Designing a minibinder against an Escherichia coli FHIPEP family protein

The surface that the binder covers is formed by two helices and their adjoining loops, with a hydrophobic patch bordered by glutamates and exposed backbone. It belongs to the target, a FHIPEP family type III secretion protein from Escherichia coli, possibly represented here by a single domain. All structures and outcomes are computational predictions, not experimental measurements.

Target sequence: SLGIINKLDQVITETVPLVLIMNSVQAKKYTEINLADRIRSQFFIEYGIRIPGIVIREGEGLNDEDVILMLNEVRALQFKIYHDLVLLVEYSDEVVSTLIKKPIIVNSNGEQYYWVTKSDAQKLTKIGCYTRTAMDEMYNHLSVCLAHNINEYFGIQETKYIL

Starting binder, 77 residues: RRYDFGDRYDQREVDRFYDDLFDALYDEFGDEYGLSRDEIEDRAYERHSREFFEQLFKLYLRNDGDPDPLLELFDFA

Here is the predicted structure of the unmutated complex.
């Protein structure tokens, strides 16, 4: 397991550029807070793999919430992030409607997701609900995409890669 | 009267949840509204769905068995 991780780390750090594309406002904001470095650090903590090629770029014609993830120009994933809001990870419609007046409801893949203000997120966290910041949700999309594509893209099928 | 959440939950924990919740609701709201514990329970079941109570049970467990954060979800006016 350790040997597989070391070899995968070497392959990934040399070959896989990751590009996050968002509009001008959001790209500037996340560049200033060093989002790329934060993602690299978090992914290394979680998987033991260093990702050197994370780039944030501006895209034309994108709404504020639009984010496009490019993996080596072969795969694109588009998702929505409400950058000043907080995502509810677990929820009940009745609990939300009791505490929160105007959540943003996003439909994706047949599921509904709630984005709420930071103030409202505190109310939900106080009662035990799990929440995720915009940055953490961006990381979640990236890490899922990377983990999934590492297995398919580099031929890593279980533990036989080293043989 | 209590909603059944099915076989996937330990019934002792569910029963403790209801006991703790309604003890806390009565302590918080009983004198304020002049309601007995039974009246508090009746109004809660009347106003809220099974799904609401099941979600509160999950939150109760996540809060280490503390019902107090959940009391703000109730209104007996």
């Amino acid at each position: 397991s350790l040997g597989i991780i070391n070899k995968l780390d070497q392959v990934i750090t040399e070959t896989v550029p990751l590009v996050l594309i968002m509009n001008s406002v959001q790209a500037k904001k996340y560049t200033e807070i060093n989002l790329a470095d934060r993602i690299r650090s978090q992914f290394f903590i979680e998987y033991g793999i260093r990702i050197p090629g994370i780039v944030i770029r501006e895209g034309e014609g994108l709404n504020d919430e639009d984010v496009i993830l490019m993996l080596n120009e072969v795969r694109a994933l588009q998702f929505k992030i409400y950058h000043d809001l907080v995502l509810l990870v677990e929820y009940s419609d009745e609990v939300v409607s009791t505490l929160i007046k105007k959540p943003i409801i996003v439909n994706s893949n047949g599921e509904q997701y709630y984005w709420v203000t930071k103030s409202d997120a505190q109310k939900l966290t106080k009662i035990g609900c799990y929440t995720r910041t915009a940055m953490d949700e961006m990381y979640n999309h990236l890490s899922v995409c990377l983990a999934h594509n590492i297995n398919e893209y580099f031929g890593i099928q279980e533990t036989k890669y080293i043989l | 009267r209590r909603y059944d959440f099915g076989d996937r939950y330990d019934q002792r924990e569910v029963d403790r949840f209801y006991d703790d919740l309604f003890d806390a609701l009565y302590d918080e709201f009983g004198d304020e509204y002049g309601l007995s514990r039974d009246e508090i329970e009746d109004r809660a079941y009347e106003r809220h769905s099974r799904e609401f109570f099941e979600q509160l049970f999950k939150l109760y467990l996540r809060n280490d068995g503390d019902p107090d954060p959940l009391l703000e979800l109730f209104d007996f006016a």

The starting binder docks mainly through helices 3 and 4, which lie against the target's Val95, Thr98, Leu99 and Ile127, while its polar groups reach the target's Glu90, Glu94 and backbone. Every substitution below is made in the binder, on the best design so far.

Design 1. With glutamate 32 to arginine, glutamine 55 to phenylalanine and leucine 73 to phenylalanine, predicted affinity rises. In helix 3, Gln55 touches the target's Ser92 and Val95; the broad ring of Phe55 also covers Glu90, Tyr91 and Cys129. In helix 4, Phe73 adds the target's Val95 to the leucine's contacts. Loop position 32 makes no steady contact. Wider packing plausibly outweighs the loss of the binder's Ser49 hydrogen bond and one Glu72 contact, though no substitution is isolated. All three carry forward.

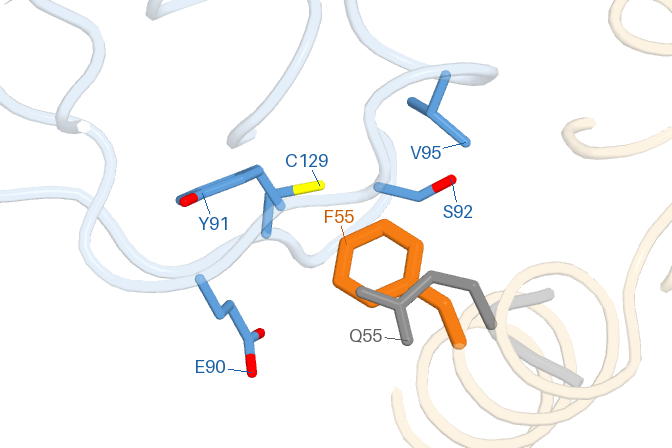
Glutamine 55 to phenylalanine beside Glu90, Tyr91, Ser92, Val95 and Cys129, with the old side chain gray, the new one orange and target residues blue. Throughout, dashed lines are the polar contacts of just the one model drawn; the text counts only contacts that most of the models share.

Design 2. Changing serine 49 to proline and arginine 62 to glycine greatly weakens predicted binding, and no reliable pose emerges. The loop residue Ser49 only grazes the target, but Arg62, in helix 3, forms a salt bridge with the target's Glu90 and hydrogen bonds to Tyr130 and the Gly128 backbone. Glycine has no side chain to supply these, which is the likelier cause. Neither substitution is kept.

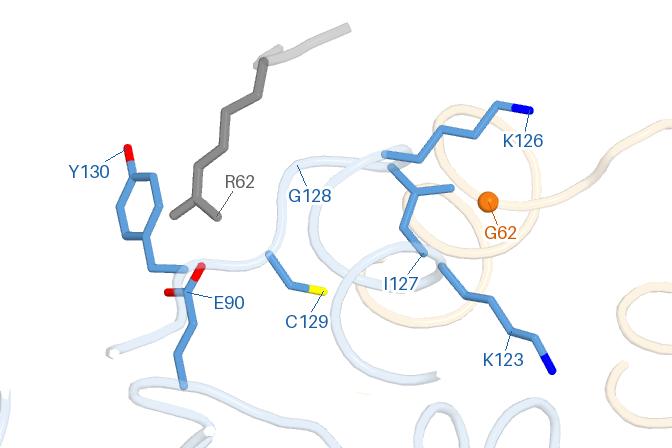
Arginine 62 to glycine, overlaid on the earlier pose near the target's Glu90, Gly128 and Tyr130.

Design 3. The variant with histidine 48 to asparagine, serine 49 to lysine and arginine 62 to phenylalanine is predicted to bind far worse than the best design so far. It has no dependable placement and is dropped. Phenylalanine offers bulk without arginine's charge or hydrogen-bond donors, and the shorter asparagine may miss the target's Glu94, which His48 reaches from its loop.

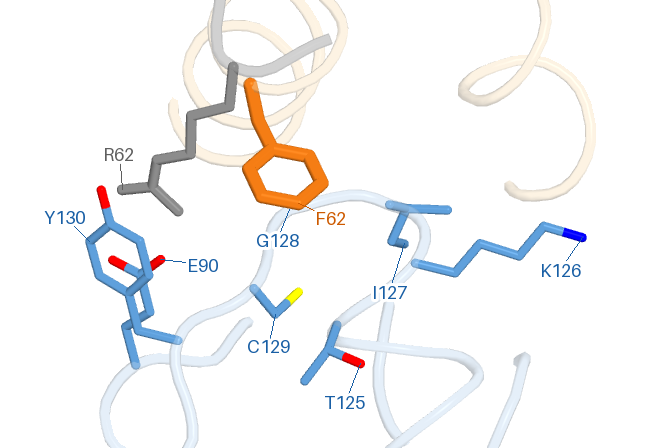
Arginine 62 to phenylalanine, overlaid on the earlier pose near the target's Glu90, Gly128 and Tyr130.

Design 4. With phenylalanine 52 to isoleucine, arginine 62 to tryptophan and phenylalanine 73 to isoleucine, predicted affinity falls steeply and docking becomes uncertain. Tryptophan cannot form the salt bridge. The isoleucines also replace rings that both rest on the target's Val95, so the blame may be shared. All are discarded.

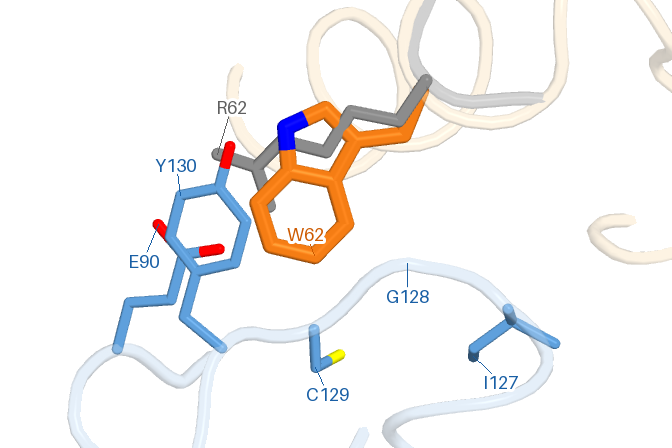
Arginine 62 to tryptophan, overlaid on the earlier pose near the target's Glu90, Gly128 and Tyr130.

Design 5. Changing phenylalanine 55 to serine, arginine 62 to valine and asparagine 63 to valine sharply weakens predicted binding, leaving no trustworthy pose. Serine gives up the ring's broad surface, and valine side chains cannot donate the hydrogen bonds that Arg62 and the loop residue Asn63 make to the target's backbone at Gly128 and Ile127. None is retained.

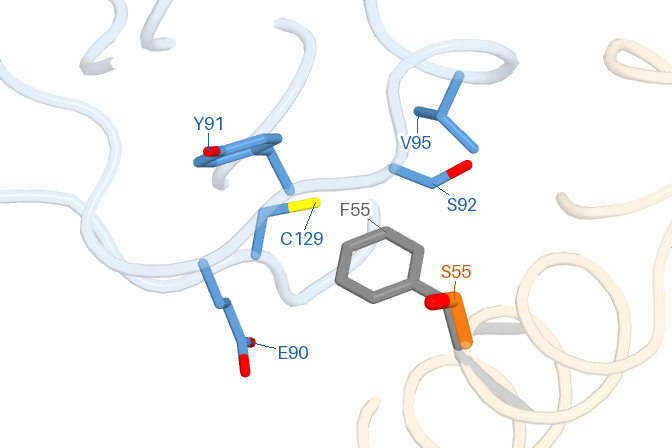
Phenylalanine 55 to serine, overlaid on the earlier pose near the target's Tyr91, Val95 and Cys129.

Design 6. The combination of serine 49 to glycine, phenylalanine 55 to histidine and leucine 59 to arginine proves far inferior in predicted binding and is rejected. Leu59, in helix 3, normally lies against the target's Ile127, Gly128 and Cys129. The new pose is unresolved, but a charge there and a more polar ring at 55 probably suit this uncharged stretch poorly.

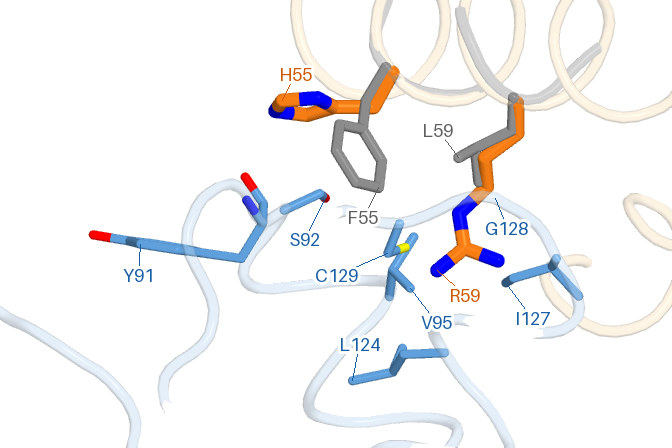
Phenylalanine 55 to histidine and leucine 59 to arginine, overlaid on the earlier pose near the target's Val95, Ile127 and Cys129.

Design 7. With phenylalanine 55 to leucine and phenylalanine 73 to serine, predicted affinity drops heavily, and the binder finds no clear position. Leucine offers less flat surface than a ring, while small, polar serine would leave the target's Val95, Leu99 and Ile127 poorly covered. The pair is abandoned.

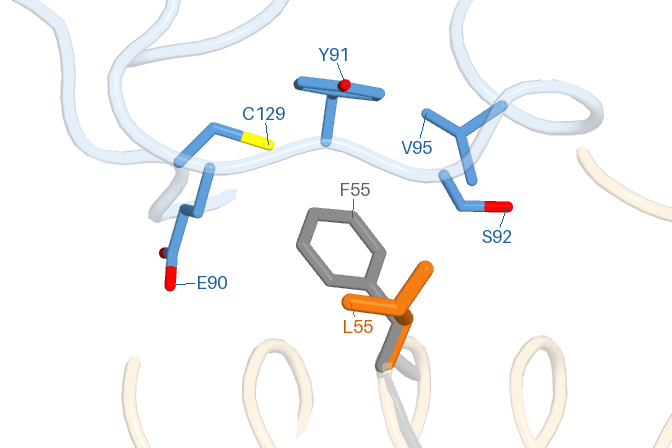
Phenylalanine 55 to leucine, overlaid on the earlier pose near the target's Tyr91, Val95 and Cys129.

Design 8. Changing arginine 16 to alanine and phenylalanine 73 to leucine strengthens predicted binding. Leu73 touches the same target residues as the ring: Val95, Thr98, Leu99 and Ile127. Elsewhere in the binder, Ser49 regains hydrogen bonding to the target's Glu94, Pro69 meets Ile127 and Glu72 returns to Leu99. The smaller side chain may let these neighbors settle, though Ala16, in helix 1 without steady target contact, could act indirectly. Both carry forward.

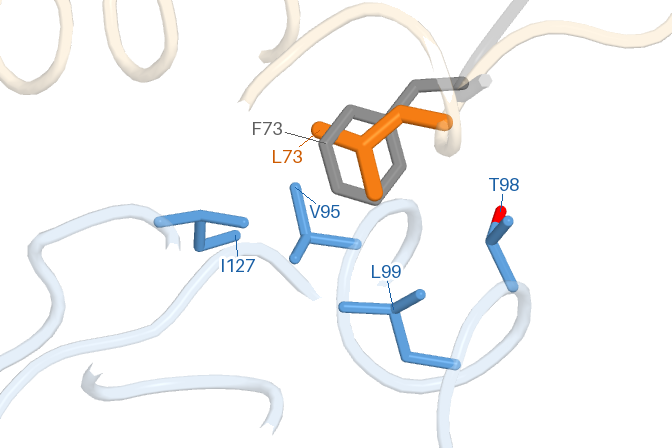
Phenylalanine 73 to leucine beside the target's Val95, Thr98, Leu99 and Ile127.

Design 9. The variant with serine 49 to alanine, asparagine 63 to aspartate and leucine 73 to methionine is far inferior in predicted binding, with no credible pose. Alanine lacks the hydroxyl that bonds to the target's Glu94, and aspartate cannot donate to the Ile127 backbone. Those losses may matter more than the flexible but still hydrophobic methionine. None is kept.

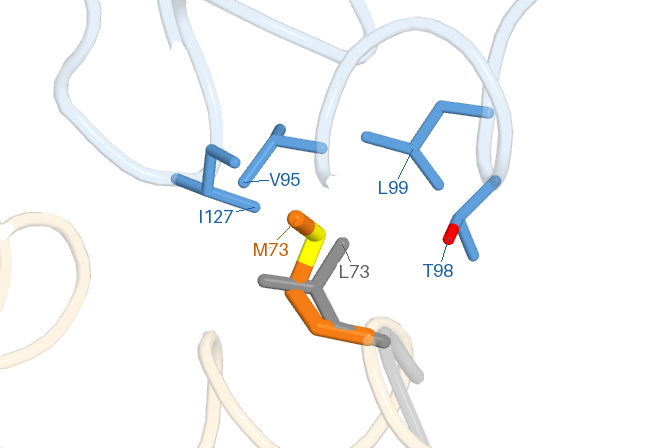
Leucine 73 to methionine, overlaid on the earlier pose near the target's Val95, Leu99 and Ile127.

Design 10. With phenylalanine 55 to tyrosine and leucine 70 to phenylalanine, predicted affinity falls. Tyr55 keeps the ring's contacts and adds a hydrogen bond to the target's Glu90 backbone. In helix 4, Phe70 rests on the target's Ile127, which the leucine only brushes, while the binder's Glu72 loses Leu99. The contacts do not readily explain the decline, and both substitutions are dropped.

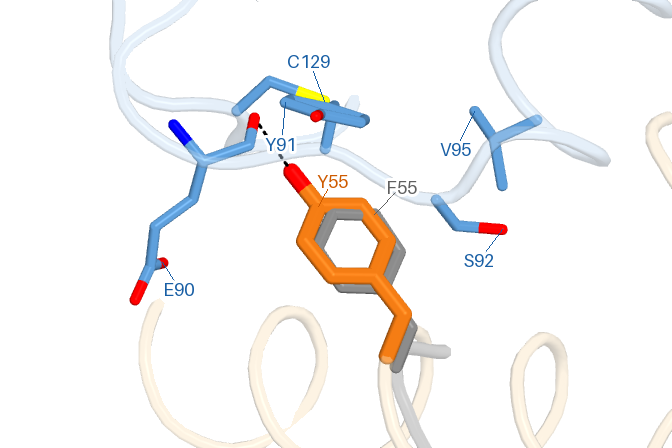
Phenylalanine 55 to tyrosine beside the target's Glu90, Tyr91, Ser92, Val95 and Cys129.

Design 11. Changing leucine 59 to alanine and leucine 70 to isoleucine greatly weakens predicted binding. Ala59 only skims the target's Ile127 and Gly128 and loses Cys129, and the binder's Glu72 again leaves Leu99. Position 70 is marginal with either side chain, so lost packing at 59 is the probable cause. Both leucines stay.

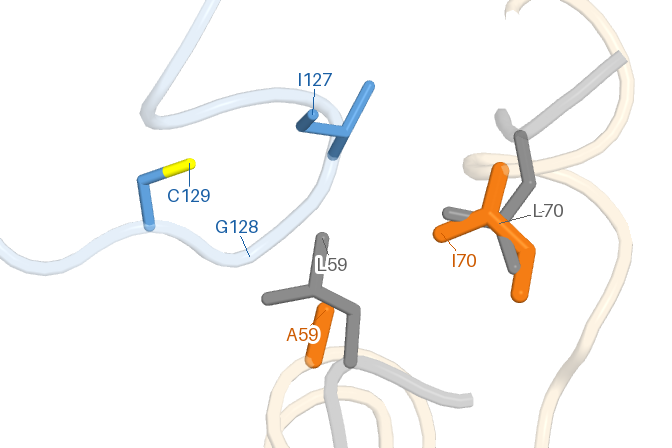
Leucine 59 to alanine and leucine 70 to isoleucine beside the target's Ile127, Gly128 and Cys129.

Design 12. The combination of serine 49 to alanine, phenylalanine 52 to methionine and leucine 59 to asparagine is predicted to be far inferior and is discarded. No firm pose is found. The first two alter the binder's hold on the target's Glu94 and Val95, while asparagine, though near leucine in size, brings a polar amide that is probably costly to bury.

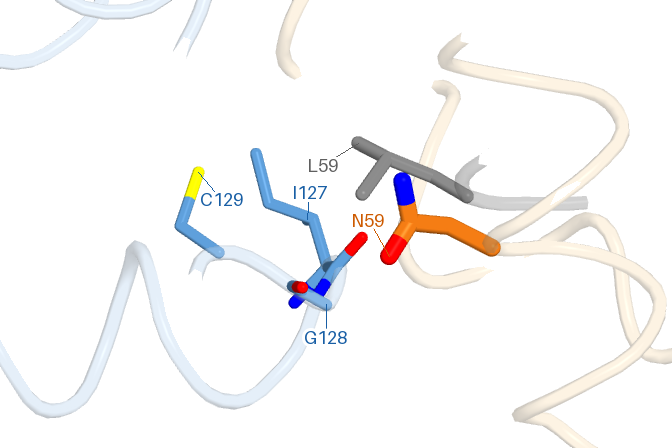
Leucine 59 to asparagine beside the target's Ile127, Gly128 and Cys129.

Design 13. With histidine 48 to asparagine, asparagine 63 to leucine and glutamate 72 to phenylalanine, predicted affinity falls sharply and placement is unreliable. Hydrogen bonds to the target's Glu94 and Ile127 are put at risk together. A ring in helix 4 might suit the target's Leu99, which Glu72 touches, but its own effect is hidden. All are rejected.

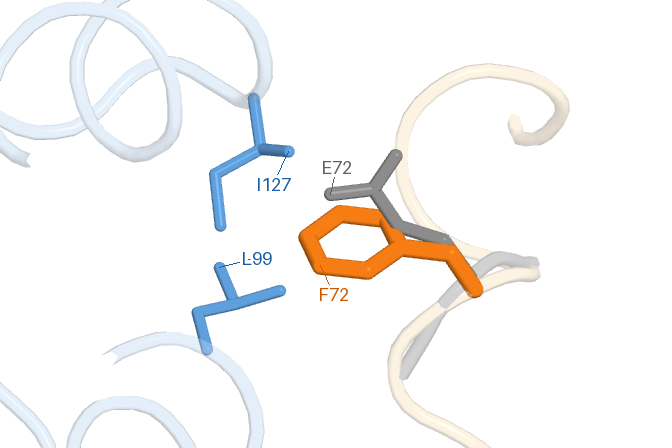
Glutamate 72 to phenylalanine, overlaid on the earlier pose near the target's Leu99 and Ile127.

Design 14. Changing leucine 56 to glutamine and leucine 59 to glutamine severely weakens predicted binding, without a convincing pose. Position 59 again loses its hydrophobic side chain. Leu56, also in helix 3, hardly reaches the target's Val95 but might support the binder's fold. Neither substitution survives.

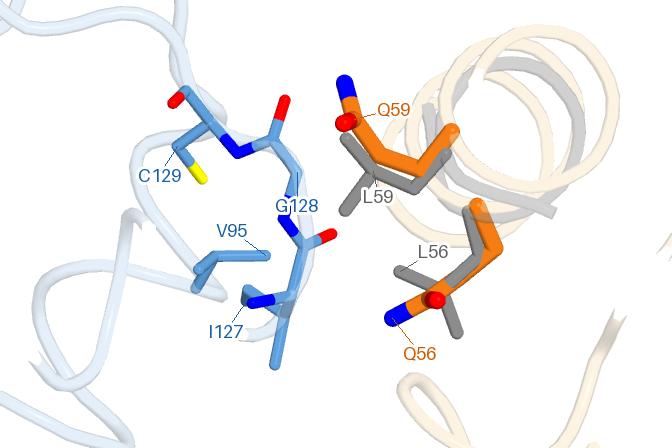
Leucines 56 and 59 to glutamine beside the target's Val95, Ile127, Gly128 and Cys129.

Design 15. The variant with serine 49 to methionine and leucine 73 to tryptophan is predicted to bind far worse, cannot be placed securely and is set aside. Methionine removes the hydroxyl facing the target's Glu94, and tryptophan may be too large for the space among Val95, Leu99 and Ile127.

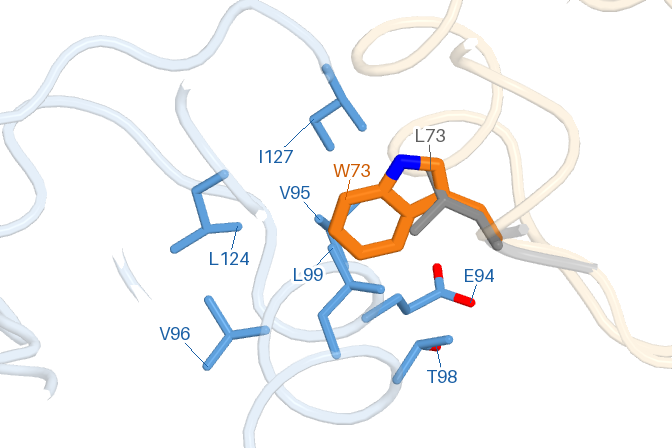
Leucine 73 to tryptophan, overlaid on the earlier pose near the target's Val95, Leu99 and Ile127.

Design 16. With isoleucine 40 to valine and leucine 73 to phenylalanine, predicted affinity falls. Position 73 keeps its partners, but the binder's Pro69 and Glu72 lose the target's Ile127 and Leu99, reversing gains from design 8. The ring may hold these neighbors away, although Val40, in helix 2 without steady target contact, could affect the fold. Neither is kept.

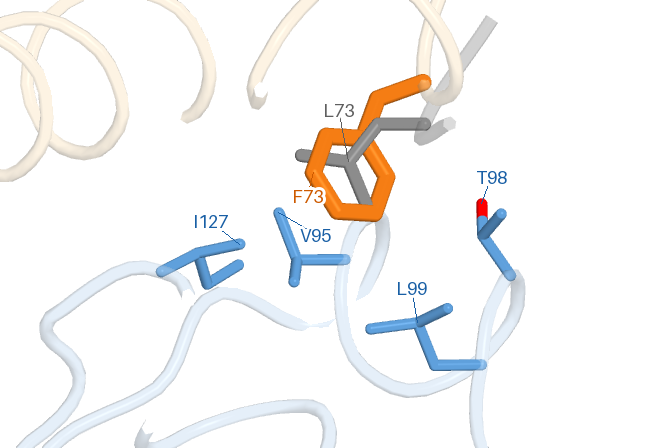
Leucine 73 to phenylalanine beside the target's Val95, Thr98, Leu99 and Ile127.

Design 17. Changing proline 69 to phenylalanine, leucine 73 to phenylalanine and phenylalanine 76 to leucine strengthens predicted binding. Both new rings touch the target's Ile127, as their predecessors do, and loop position 76 still makes no steady contact. The binder's Glu72 gains the target's Thr98, while Ser49 loses its bonds to Glu94 and Phe52 leaves Val95. The contacts alone do not explain the gain, but Phe73 may fit better with these new neighbors. All three are kept.

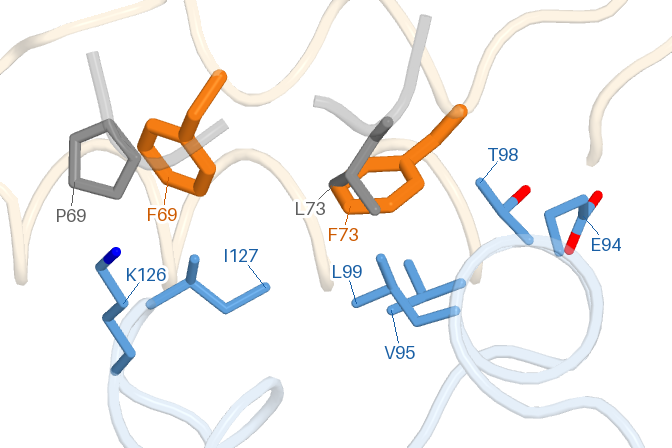
Leucine 73 and proline 69 to phenylalanine beside the target's Val95, Thr98, Leu99 and Ile127.

Design 17 is the best overall, with a confidently modelled interface and far better predicted binding than the start. It differs from the start at Ala16, Arg32, Phe55, Phe69, Phe73 and Leu76.

Final binder: RRYDFGDRYDQREVDAFYDDLFDALYDEFGDRYGLSRDEIEDRAYERHSREFFEFLFKLYLRNDGDPDFLLEFFDLA

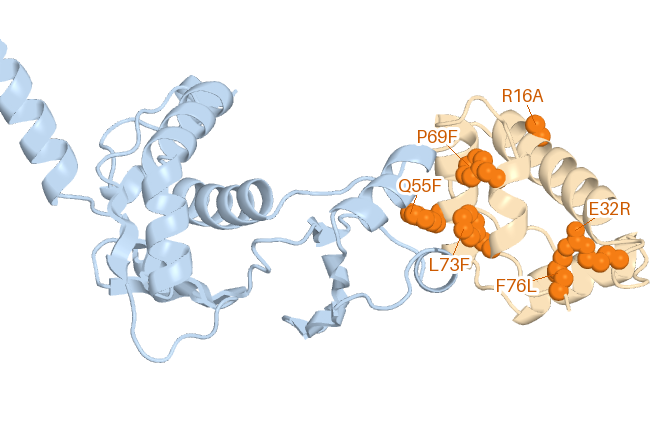
The final complex, with the target pale blue, the binder pale orange and side chains that differ from the start as orange spheres.

For this target, the predictions favor a hydrophobic center: binder Phe55 across the target's Tyr91, Val95 and Cys129, Leu59 against Ile127 through Cys129, and leucine or phenylalanine at 73 over Val95, Thr98, Leu99 and Ile127. The choice at 73 appears to depend on its surroundings, with Phe69 accompanying the ring in the best design.

At the rim, they favor positive charges and hydrogen-bond donors. The binder's Arg62 and Lys58 pair with the target's Glu90, Arg62 and Asn63 bond to its backbone, and His48 bonds to Glu94, on which Phe52 rests. The binder's Ser49 hydrogen bonds appear dispensable.

Because substitutions always come in groups, the cautions are inferences. The predictions argue against replacing Arg62, removing the donor at 63, putting small or polar side chains at 55, 59 or 73, and enlarging 73 to tryptophan.